# Reading an antibody interface, mutation by mutation

Our target was a DUF982 domain-containing protein from Mesorhizobium, possibly just one domain of it. Its site combined a helical surface, carrying both charged and hydrophobic side chains, with an adjoining loop.

The target sequence was: MHWFDRVSVREIATGQTRGVNSVEAAIEEMQTWPKVGPKLRAAYPVCYGVVAGEEGFTVEQARAAFVAAAKEAKVLRAE

The starting binder, an antibody Fv, was: VH: QVQLVQSGAEVKKPGASVKVSCKAFGYTNILYQMHWVRQAPGQGLEWVGWIAMYKGTTRYAQKFQGRVTMTRDTSISTAYMELSRLRSDDTAVYYCARFNLPLSGSLDSWGQGTMVTVSS VL: DIQMTQSPSSVSASVGDRVTIACQASQYIDDALNWYQQRPGKAPQLLIYAASTLYSGVPSRFSGSGSGTDFTLTINSLQPEDFATYYCQQSEYQDLTFGGGTKLEIK

In silico complex, binder last:
């Protein structure tokens, strides 16, 4: 598990707030978003790079990419 | 390196059900969607739906809602698609394919296909 | 629901020819368009993703262009193995849709 500080998002299926605390959970949540916008497309290489242990990718980069994708998807919630 | 291997051809009567399997080899994790696409003889490609391999979340094309069920067994890296109340226009090759969001939501790996024939 | 329209439905060409296949989306899909080749009796194979990026191992005689609603696949200097059916597919939404296909036949 690649842990990061919590990001709160609206879960599309339920409308309820979900706390996302890892790169793995971020990938799982992004998979539920119906539209594949440019921020979401950009987030996947970073997140999968972290999970794969590829050099040049950090958990902080993955978190930032996930936040940008969540803003684009209009699911980001305040902490 | 990655490979999807599907179960063998099926011959069914109208009203029956069919369950097709798709086993994944060479994958390092289960953080992906498996999509199912069918192709009737001489026809184009038709999207059936997807299953997220890790959580089991599913989404089906409206045409198949109520007749299709997608499941998976993560312990053997296998996805399943079951189609019920079969009719003759369900005769098709059924493909599984991996959805690759880093590659712009392309289906970058396909199974060999499973022919399902529905006849009286 | 995004409709994908391919044209032509079929084309006859000779080895060495240049062929262009068109794909049109019923609404704006940015560059979220992928191309597949399907040889007879085989599963489709990814050729191009993100409208213009060649998938690994795809020969450079294949190219893609377009954005928004209008896209083209171009095959320069056709080879015998290029005679197949070609499909476009949108991925702006995860409820995927495919074009009707373009069959490329030897003249």
């Amino acid at each position: 598990m690649h842990w990061f500080d919590r990001v709160s998002v609206r879960e599309i299926a339920t409308g309820q707030t979900r706390g996302v605390n890892s790169v793995e959970a971020a990938i799982e949540e992004m998979q539920t978003w119906p539209k594949v916008g440019p921020k979401l497309r950009a987030a996947y290489p970073v997140c999968y790079g972290v999970v794969a242990g590829e050099e040049g990718f950090t958990v902080e980069q993955a978190r930032a990419a996930f936040v940008a994708a969540a803003k684009e998807a209009k699911v980001l919630r305040a902490e | 390196q990655v490979q999807l291997v599907q179960s063998g051809a099926e011959v069914k009567k109208p009203g029956a059900s069919v369950k097709v399997s798709c086993k994944a080899f060479g994958y390092t994790n289960i953080l992906y969607q498996m999509h199912w696409v069918r192709q009737a003889p001489g026809q184009g490609l038709e999207w059936v739906g997807w299953i997220a391999m890790y959580k089991g979340t599913t989404r089906y094309a409206q045409k198949f809602q109520g007749r299709v069920t997608m499941t998976r067994d993560t312990s053997i890296s296998t996805a399943y698609m079951e189609l019920s109340r079969l009719r003759s226009d369900d005769t098709a090759v059924y493909y599984c394919a991996r959805f690759n969001l880093p590659l712009s939501g392309s289906l970058d790996s396909w199974g060999q296909g499973t022919m399902v024939t529905v006849s009286s | 629901d995004i409709q994908m329209t391919q044209s032509p439905s079929s084309v006859s060409a000779s080895v060495g020819d240049r062929v262009t296949i068109a794909c049109q989306a019923s609404q704006y899909i940015d560059d979220a368009l992928n191309w597949y080749q399907q040889r007879p009796g085989k599963a489709p194979q990814l050729l191009i993703y993100a409208a213009s990026t060649l998938y690994s191992g795809v020969p450079s005689r294949f190219s893609g262009s377009g954005s928004g609603t209008d896209f083209t696949l171009t095959i320069n200097s056709l080879q015998p193995e290029d005679f197949a059916t070609y499909y476009c597919q949108q991925s702006e939404y995860q409820d995927l849709t495919f074009g009707g296909g373009t069959k490329l036949e030897i003249k």

Every structure and every change in binding that follows was computed, and none was measured. I'll mark heavy-chain residues H: and light-chain residues L:, leaving target residues without a prefix. Numbering is sequential along each chain and follows no antibody scheme. Each round started from the best design so far and was compared with it.

## 1. L:Tyr93

We began in the third light-chain binding loop, CDR-L3, where L:tyrosine 93 to valine was predicted to diminish binding. The tyrosine had rested against Lys35, and a broad ring can cover a lysine's hydrocarbon stem better than a short valine can. That may have mattered, but the mutant could not be placed reliably on the target. The starting design stayed.

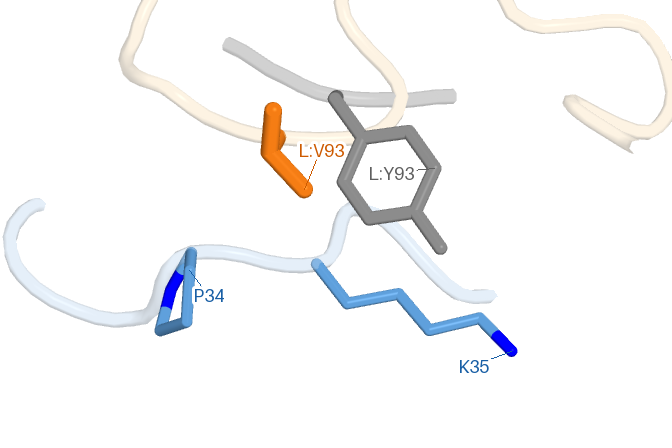
L:tyrosine 93 to valine beside Pro34 and Lys35, with the old side chain gray, the new one orange and target residues blue. Throughout, dashed lines are the polar contacts of just the one model drawn; only those that persist from model to model count as bonds in the text.

## 2. L:Glu92

Next door, with L:glutamate 92 to tyrosine, predicted affinity increased. The glutamate had formed salt bridges with Lys35 and Arg41. Tyrosine gave up both, while keeping the packing against Lys35 and a backbone-to-backbone hydrogen bond with Val36.

Elsewhere, L:Asp30 settled against Arg41, H:Leu101 reached Tyr48, and H:Gln33 moved its hydrogen bond from the backbone of Gln31 to its side chain, although H:Leu31 lost its bond to Gln31. Exposed salt bridges often contribute little, so better packing may have outweighed them. This became the best design so far.

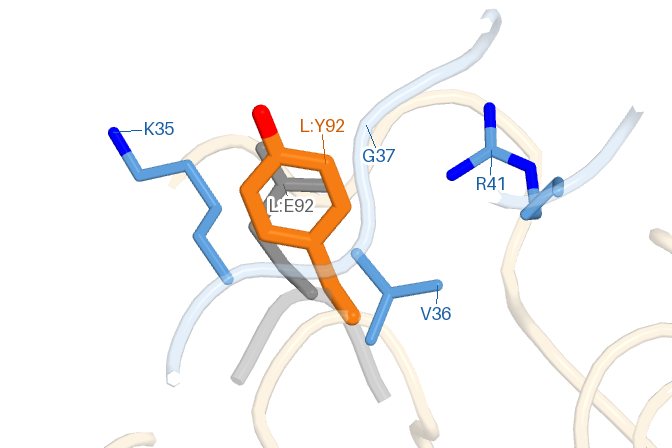
L:glutamate 92 to tyrosine, with Lys35, Val36 and Arg41.

## 3. H:Pro102 and L:Tyr92

Together, H:proline 102 to leucine and L:tyrosine 92 to phenylalanine were disfavored by the calculation. In CDR-H3, the proline had lain against Tyr44, Pro45 and Tyr48, and leucine missed Tyr48. Phenylalanine preserved the light-chain contacts with Lys35 and Val36, while H:Gln33 lost its hydrogen bond to Gln31. The visible losses were on the heavy chain, but either mutation could have been responsible. Neither was kept.

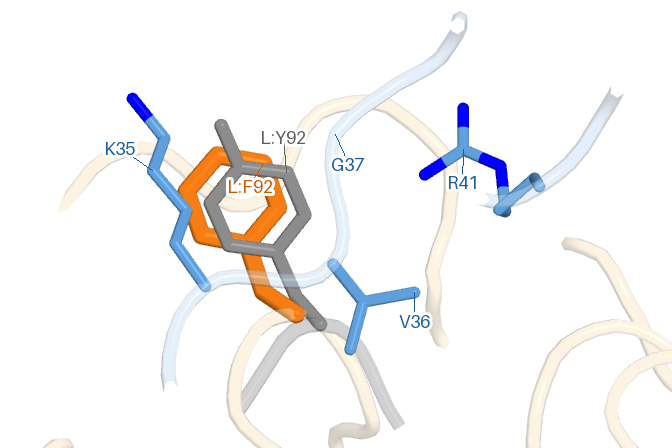
L:tyrosine 92 to phenylalanine, with Lys35, Val36 and Arg41.

## 4. H:Pro102

Predicted affinity decreased with H:proline 102 to tyrosine. The new ring touched Tyr44 and Pro45 but let go of Tyr48. H:Lys55 gained a salt bridge to Glu11, yet H:Leu31 left Val51 and H:Leu101 left Gln31. My reading is that the bulky ring disturbed the fit against the helices. Proline remained.

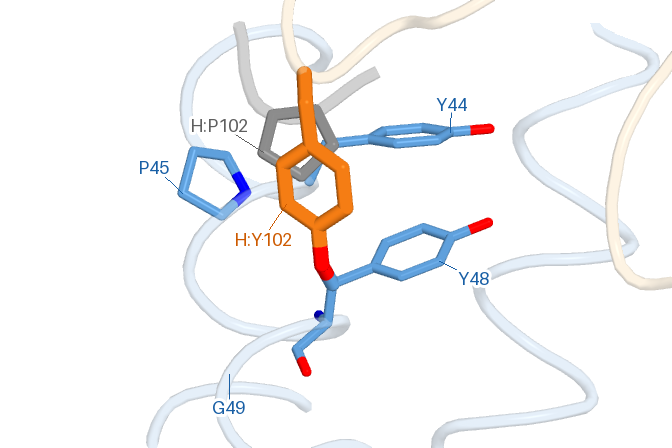
H:proline 102 to tyrosine, near Tyr44, Pro45 and Tyr48.

## 5. H:Leu101

One position earlier, H:leucine 101 to isoleucine was predicted to diminish binding. Leucine had spanned Gln31, Tyr44 and Tyr48, whereas isoleucine held only Tyr44, and neighboring H:Pro102 also lost Tyr48. These side chains are isomers, so shape was the likely issue: isoleucine branches closer to the backbone. The mutation was dropped.

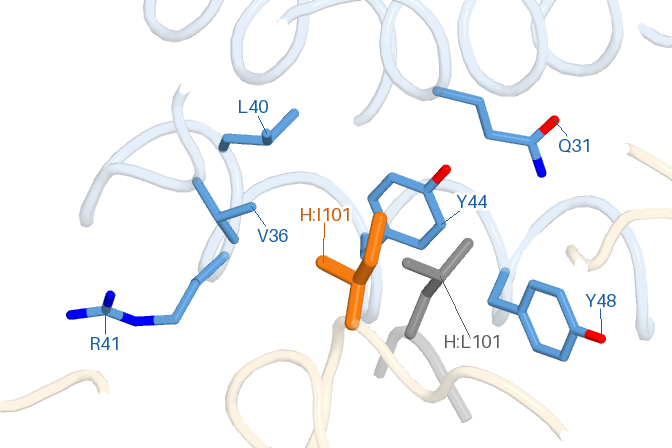
H:leucine 101 to isoleucine, among target residues including Gln31, Tyr44 and Tyr48.

## 6. H:Leu31 and L:Tyr92

The calculation strongly disfavored H:leucine 31 to phenylalanine combined with L:tyrosine 92 to glutamate. That CDR-H1 leucine had nestled among Glu24, Ile27, Tyr48 and Val51, with its backbone hydrogen-bonded to Tyr48. A phenyl ring may have crowded the spot, and the glutamate undid round 2. With no dependable model of the complex, the causes stayed uncertain, and the pair was discarded.

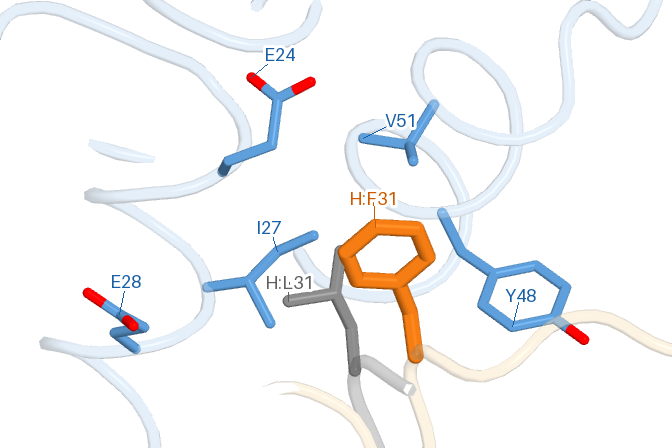
H:leucine 31 to phenylalanine, with Glu24, Ile27, Tyr48 and Val51.

## 7. H:Leu31 and L:Asp31

With H:leucine 31 to isoleucine and L:aspartate 31 to tyrosine, predicted affinity decreased sharply. The first mutation reshaped the side chain facing Ile27 and Val51. The second removed a CDR-L1 charge that had paired with Arg41. Either could have hurt, and the mutant's position on the target was too uncertain to tell us more. Both were rejected.

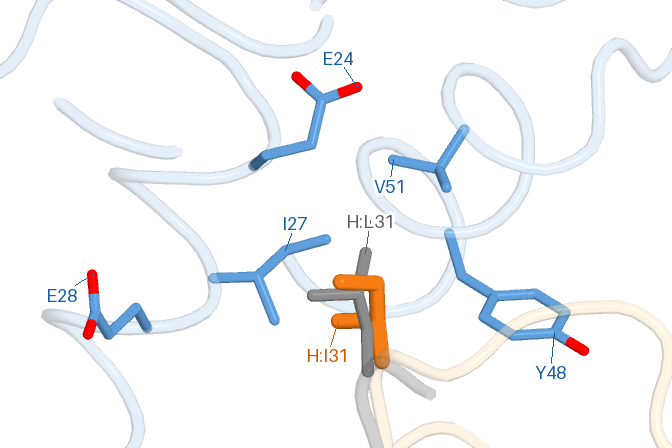
H:leucine 31 to isoleucine, with Glu24, Ile27, Tyr48 and Val51.

## 8. H:Tyr32 and L:Ala32

H:tyrosine 32 to isoleucine, paired with L:alanine 32 to aspartate, was predicted to diminish binding greatly. The tyrosine had only grazed Tyr48, and the alanine had only grazed Arg41. Such light contacts did not explain the loss, and no trustworthy arrangement emerged for the mutant. Perhaps the tyrosine supported its own loop, or another acid beside L:Asp30 and L:Asp31 was too much. We stayed with the round 2 design.

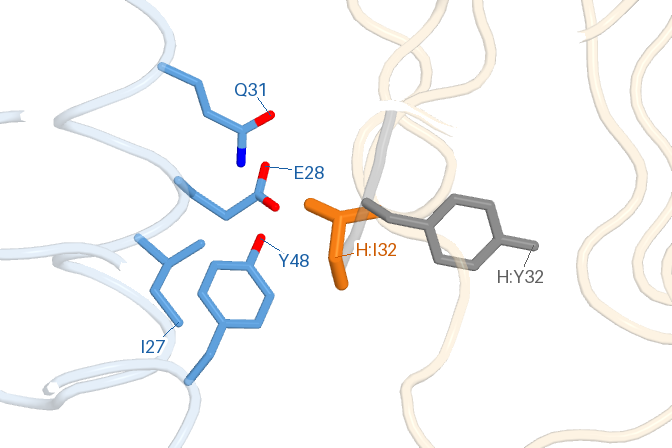
H:tyrosine 32 to isoleucine, with the variant overlaid on the earlier design's pose, near Ile27, Glu28, Gln31 and Tyr48.

## 9. H:Lys55 and H:Leu101

H:lysine 55 to serine and H:leucine 101 to histidine were together predicted to boost binding. In CDR-H2, the lysine had leaned on Glu28 while holding its positive charge near Arg18. Serine removed that potential repulsion and hydrogen-bonded to Glu28.

Histidine gave up the leucine's contact with Gln31, but stayed against Tyr44 and Tyr48 and added a hydrogen bond to Tyr48. A polar ring can suit both the aromatic face and the hydroxyl of a tyrosine. This round alone could not divide the credit, and both mutations were carried forward.

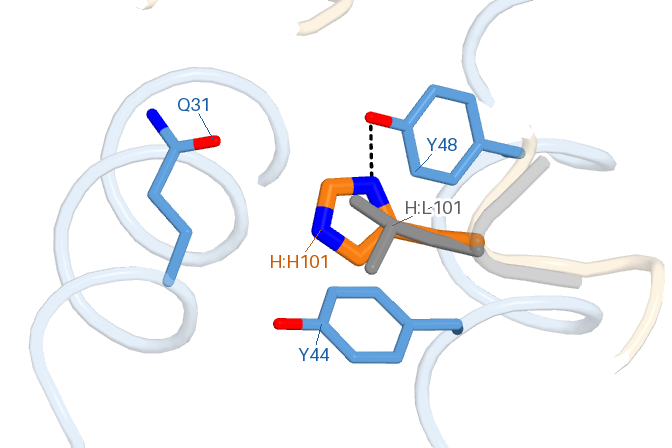
H:leucine 101 to histidine, with Gln31, Tyr44 and Tyr48.

## 10. H:Ser55 and L:Asp30

Predicted affinity decreased after H:serine 55 to aspartate and L:aspartate 30 to tyrosine. The new aspartate lost the hydrogen bond to Glu28 and found no lasting partner, as we might expect of an acid facing another acid. The tyrosine traded a salt bridge with Arg41 for contact with Pro38. Both mutations plausibly removed a useful polar pairing, and neither was retained.

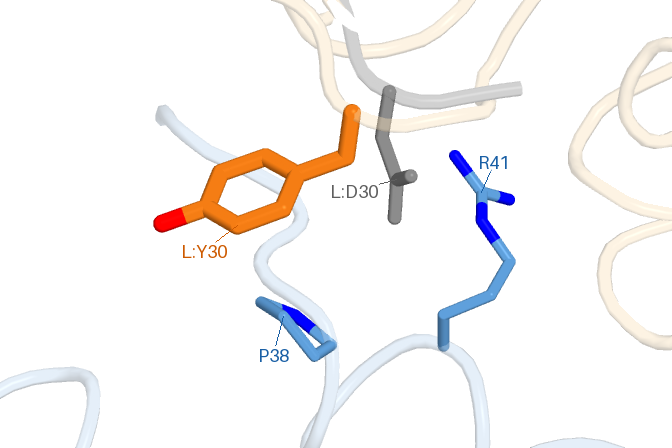
L:aspartate 30 to tyrosine, near Pro38 and Arg41.

## 11. L:Tyr92 and L:Gln94

Back in CDR-L3, L:tyrosine 92 to glutamate with L:glutamine 94 to lysine was strongly disfavored by the calculation. Glutamate regained its salt bridge to Lys35. Lysine kept the glutamine's hydrogen bonds to the backbone of Gln31 and Trp33, and added bonds to the backbone of Met30 and Pro34.

So the contacts did not account for the result. Reversing round 2 probably contributed, and partly burying a lysine's charge may have been costly too. The round 9 design stood.

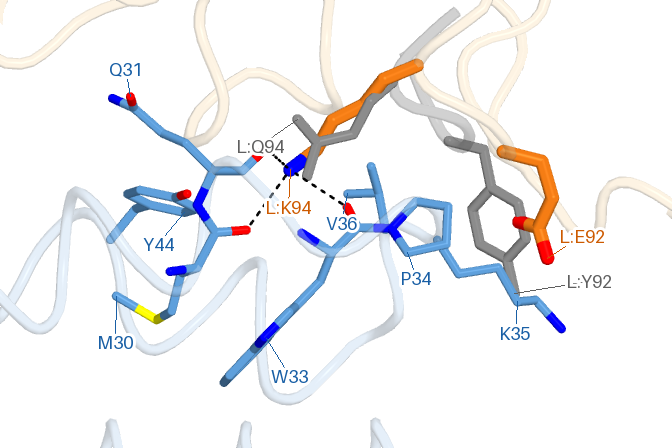
L:glutamine 94 to lysine and L:tyrosine 92 to glutamate, with target residues including Met30, Gln31, Trp33, Pro34 and Lys35.

## 12. H:His101

On its own, H:histidine 101 to leucine was predicted to diminish binding. Leucine recovered Gln31 and still touched both tyrosines, but could not hydrogen-bond to Tyr48. Because H:Ser55 stayed in place, this comparison isolated the histidine's advantage, which plausibly came from that bond. Histidine was kept.

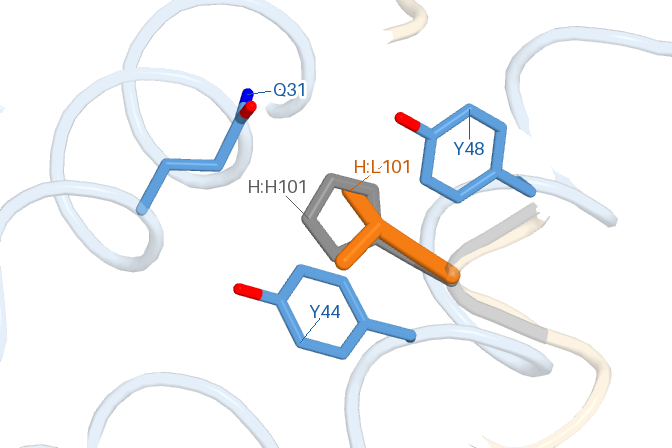
H:histidine 101 to leucine, with Gln31, Tyr44 and Tyr48.

## 13. L:Ala32

With L:alanine 32 to valine, predicted affinity increased substantially. Alanine had scarcely reached Arg41, and valine packed against it. Nearby, L:Gln94 moved a hydrogen bond from the backbone of Gln31 to that of Thr32, and came to rest on Thr32.

Remember that arginine offers a hydrocarbon stem as well as a charge. Valine probably filled a gap beside it, complementing the neighboring aspartates. This became the best design so far.

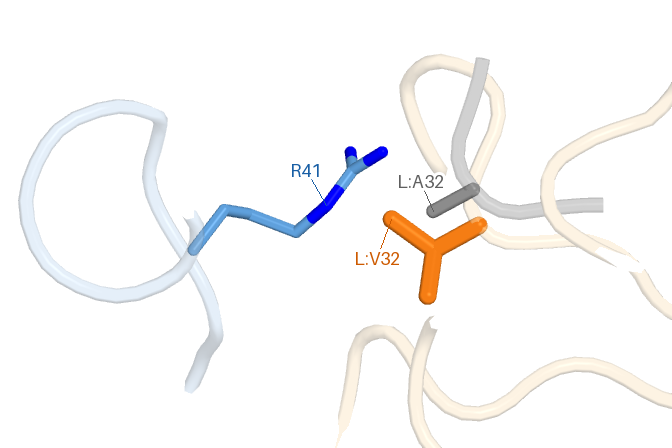
L:alanine 32 to valine, beside Arg41.

## 14. L:Asp31

L:aspartate 31 to serine left predicted affinity about the same. The salt bridge to Arg41 disappeared and serine made no consistent contact, while L:Asp30 gained packing against that arginine. The neighboring aspartate may have been enough. With no clear gain, the mutation was not adopted.

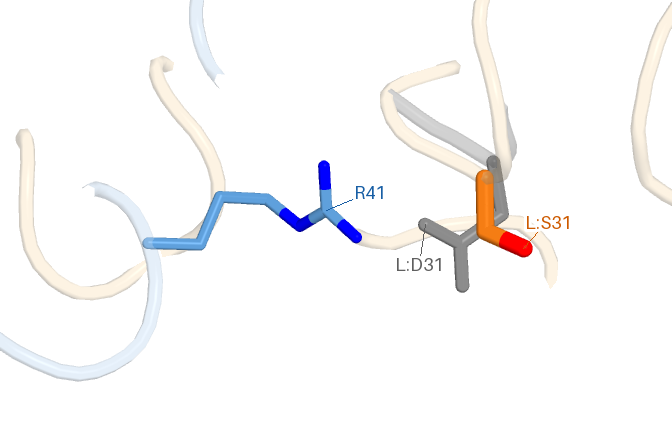
L:aspartate 31 to serine, beside Arg41.

## 15. H:Gly105

The calculation disfavored H:glycine 105 to serine in CDR-H3. Neither residue made sustained contact with the target. Elsewhere, H:Leu31 gained packing with Tyr48 and H:His101 with Gln31, while L:Gln94 lost its packing with Thr32, which offered no clear explanation. Glycine may have allowed a loop shape that serine found harder to adopt, and it stayed.

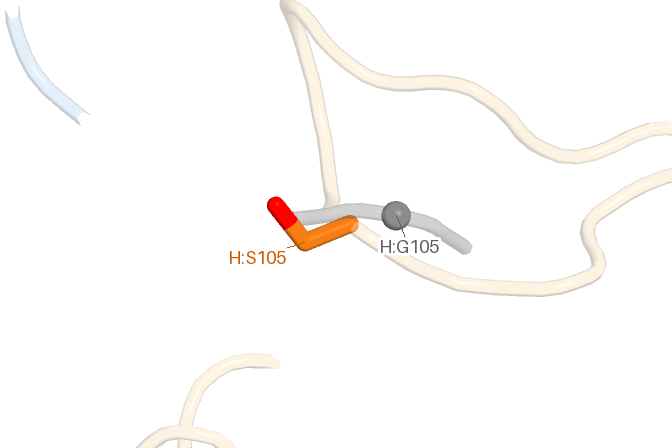
H:glycine 105 to serine, with no target residue close enough to show.

## 16. L:Val32 and L:Tyr92

Predicted binding was essentially unchanged by L:valine 32 to leucine with L:tyrosine 92 to methionine. Leucine held Arg41 and also reached Val36. Methionine lost the tyrosine's packing with Val36, but kept the backbone hydrogen bond to it and the contact with Lys35. One mutation may have compensated for the other. The round 13 design remained.

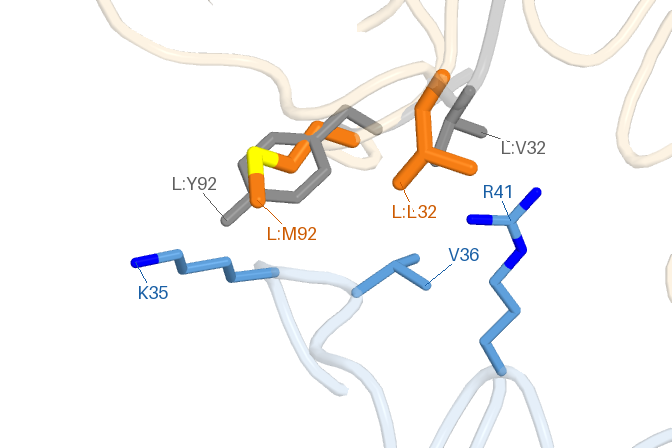
L:tyrosine 92 to methionine and L:valine 32 to leucine, with Lys35, Val36 and Arg41.

## 17. H:Pro102

Tried alone, H:proline 102 to leucine made little difference to predicted affinity. Leucine preserved the proline's contacts with Pro45 and Tyr48 and added Tyr44. In round 3 it had lost Tyr48, so that earlier decrease may have reflected the different surrounding sequence or the accompanying phenylalanine. Proline was retained.

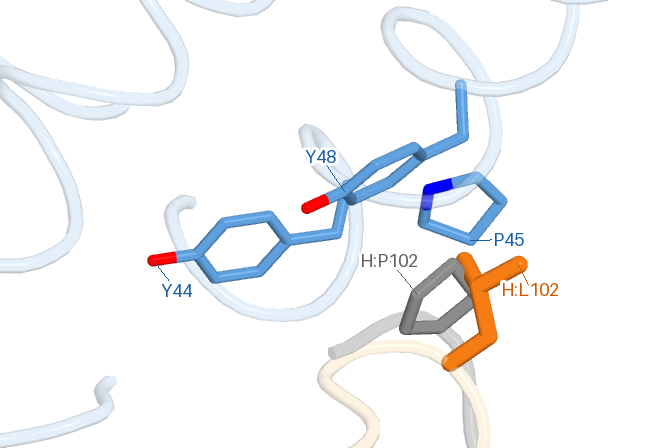
H:proline 102 to leucine, with Tyr44, Pro45 and Tyr48.

## 18. L:Gln94

L:glutamine 94 to glutamate was neither favored nor disfavored by the calculation. Glutamine had hydrogen-bonded to the backbone of Thr32 and Trp33. Glutamate, lacking the amide donor, merely rested against Thr32, and the binder shifted.

H:Asn29 now met Tyr48, and H:Leu31 engaged Ile27 and Gln31, while H:Gln33, H:His101 and H:Pro102 each gave up some contact. Gains and losses may have balanced in the new position. The mutation was not carried forward.

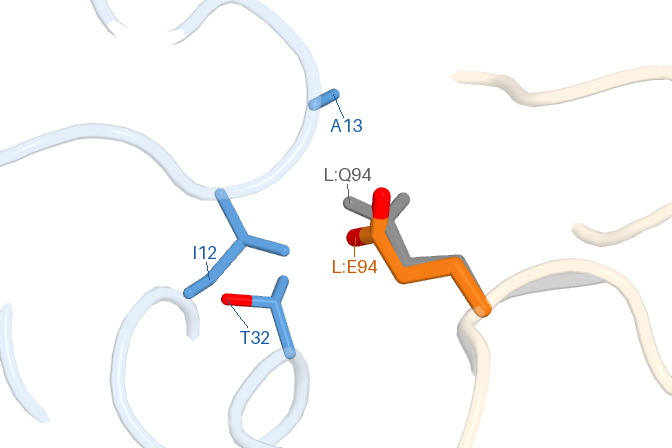
L:glutamine 94 to glutamate, with the old binder overlaid on the new pose, near Ile12, Ala13 and Thr32.

## The resulting design and what the target wanted

The best design overall came from round 13, and its predicted binding was far better than at the start, with a confidently modelled interface. It carried L:glutamate 92 to tyrosine, H:lysine 55 to serine, H:leucine 101 to histidine and L:alanine 32 to valine.

Its sequence was: VH: QVQLVQSGAEVKKPGASVKVSCKAFGYTNILYQMHWVRQAPGQGLEWVGWIAMYSGTTRYAQKFQGRVTMTRDTSISTAYMELSRLRSDDTAVYYCARFNHPLSGSLDSWGQGTMVTVSS VL: DIQMTQSPSSVSASVGDRVTIACQASQYIDDVLNWYQQRPGKAPQLLIYAASTLYSGVPSRFSGSGSGTDFTLTINSLQPEDFATYYCQQSYYQDLTFGGGTKLEIK

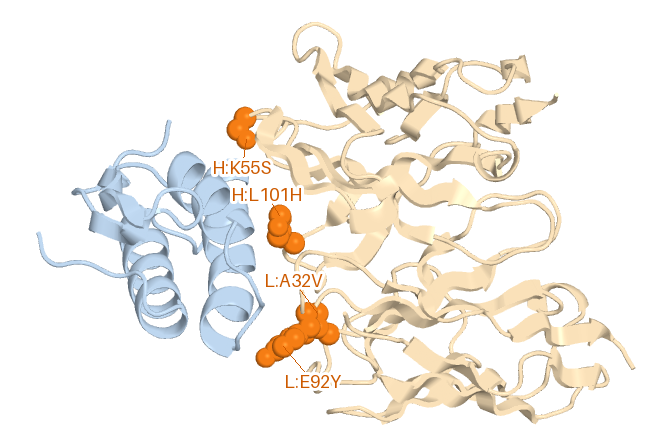
The whole final complex, with the target pale blue, the binder pale orange and side chains that differ from the start as orange spheres.

So what should you take home? On the light chain, the predictions favored meeting Arg41 with both packing and charge: an aliphatic side chain such as L:Val32 beside the acid L:Asp30, with L:Asp31 replaceable by serine. Along Lys35 they favored the rings of L:Tyr92 and L:Tyr93, although L:Met92 was tolerated alongside L:Leu32. The neutral amide of L:Gln94 bonded to the target's backbone, and glutamate matched it with the binder in a shifted position.

On the heavy chain, they favored the polar ring of H:His101 against Tyr44 and Tyr48, followed by proline or leucine against Pro45 and Tyr48. H:Leu31 covered Glu24 and Val51, H:Gln33 bonded to Gln31, and H:Tyr54 and the small, neutral H:Ser55 met Glu28.

The predictions argued against L:Val93, H:Ile101, H:Tyr102 and H:Ser105, and against returning to L:Glu92 despite its salt bridges. Replacing H:Leu31 or H:Tyr32 also looked risky, as did removing L:Asp30 or introducing H:Asp55, L:Asp32 or L:Lys94, though each was tried only in a pair. Overall, the calculations favored close-fitting side chains and well-placed neutral hydrogen bonds over added charge.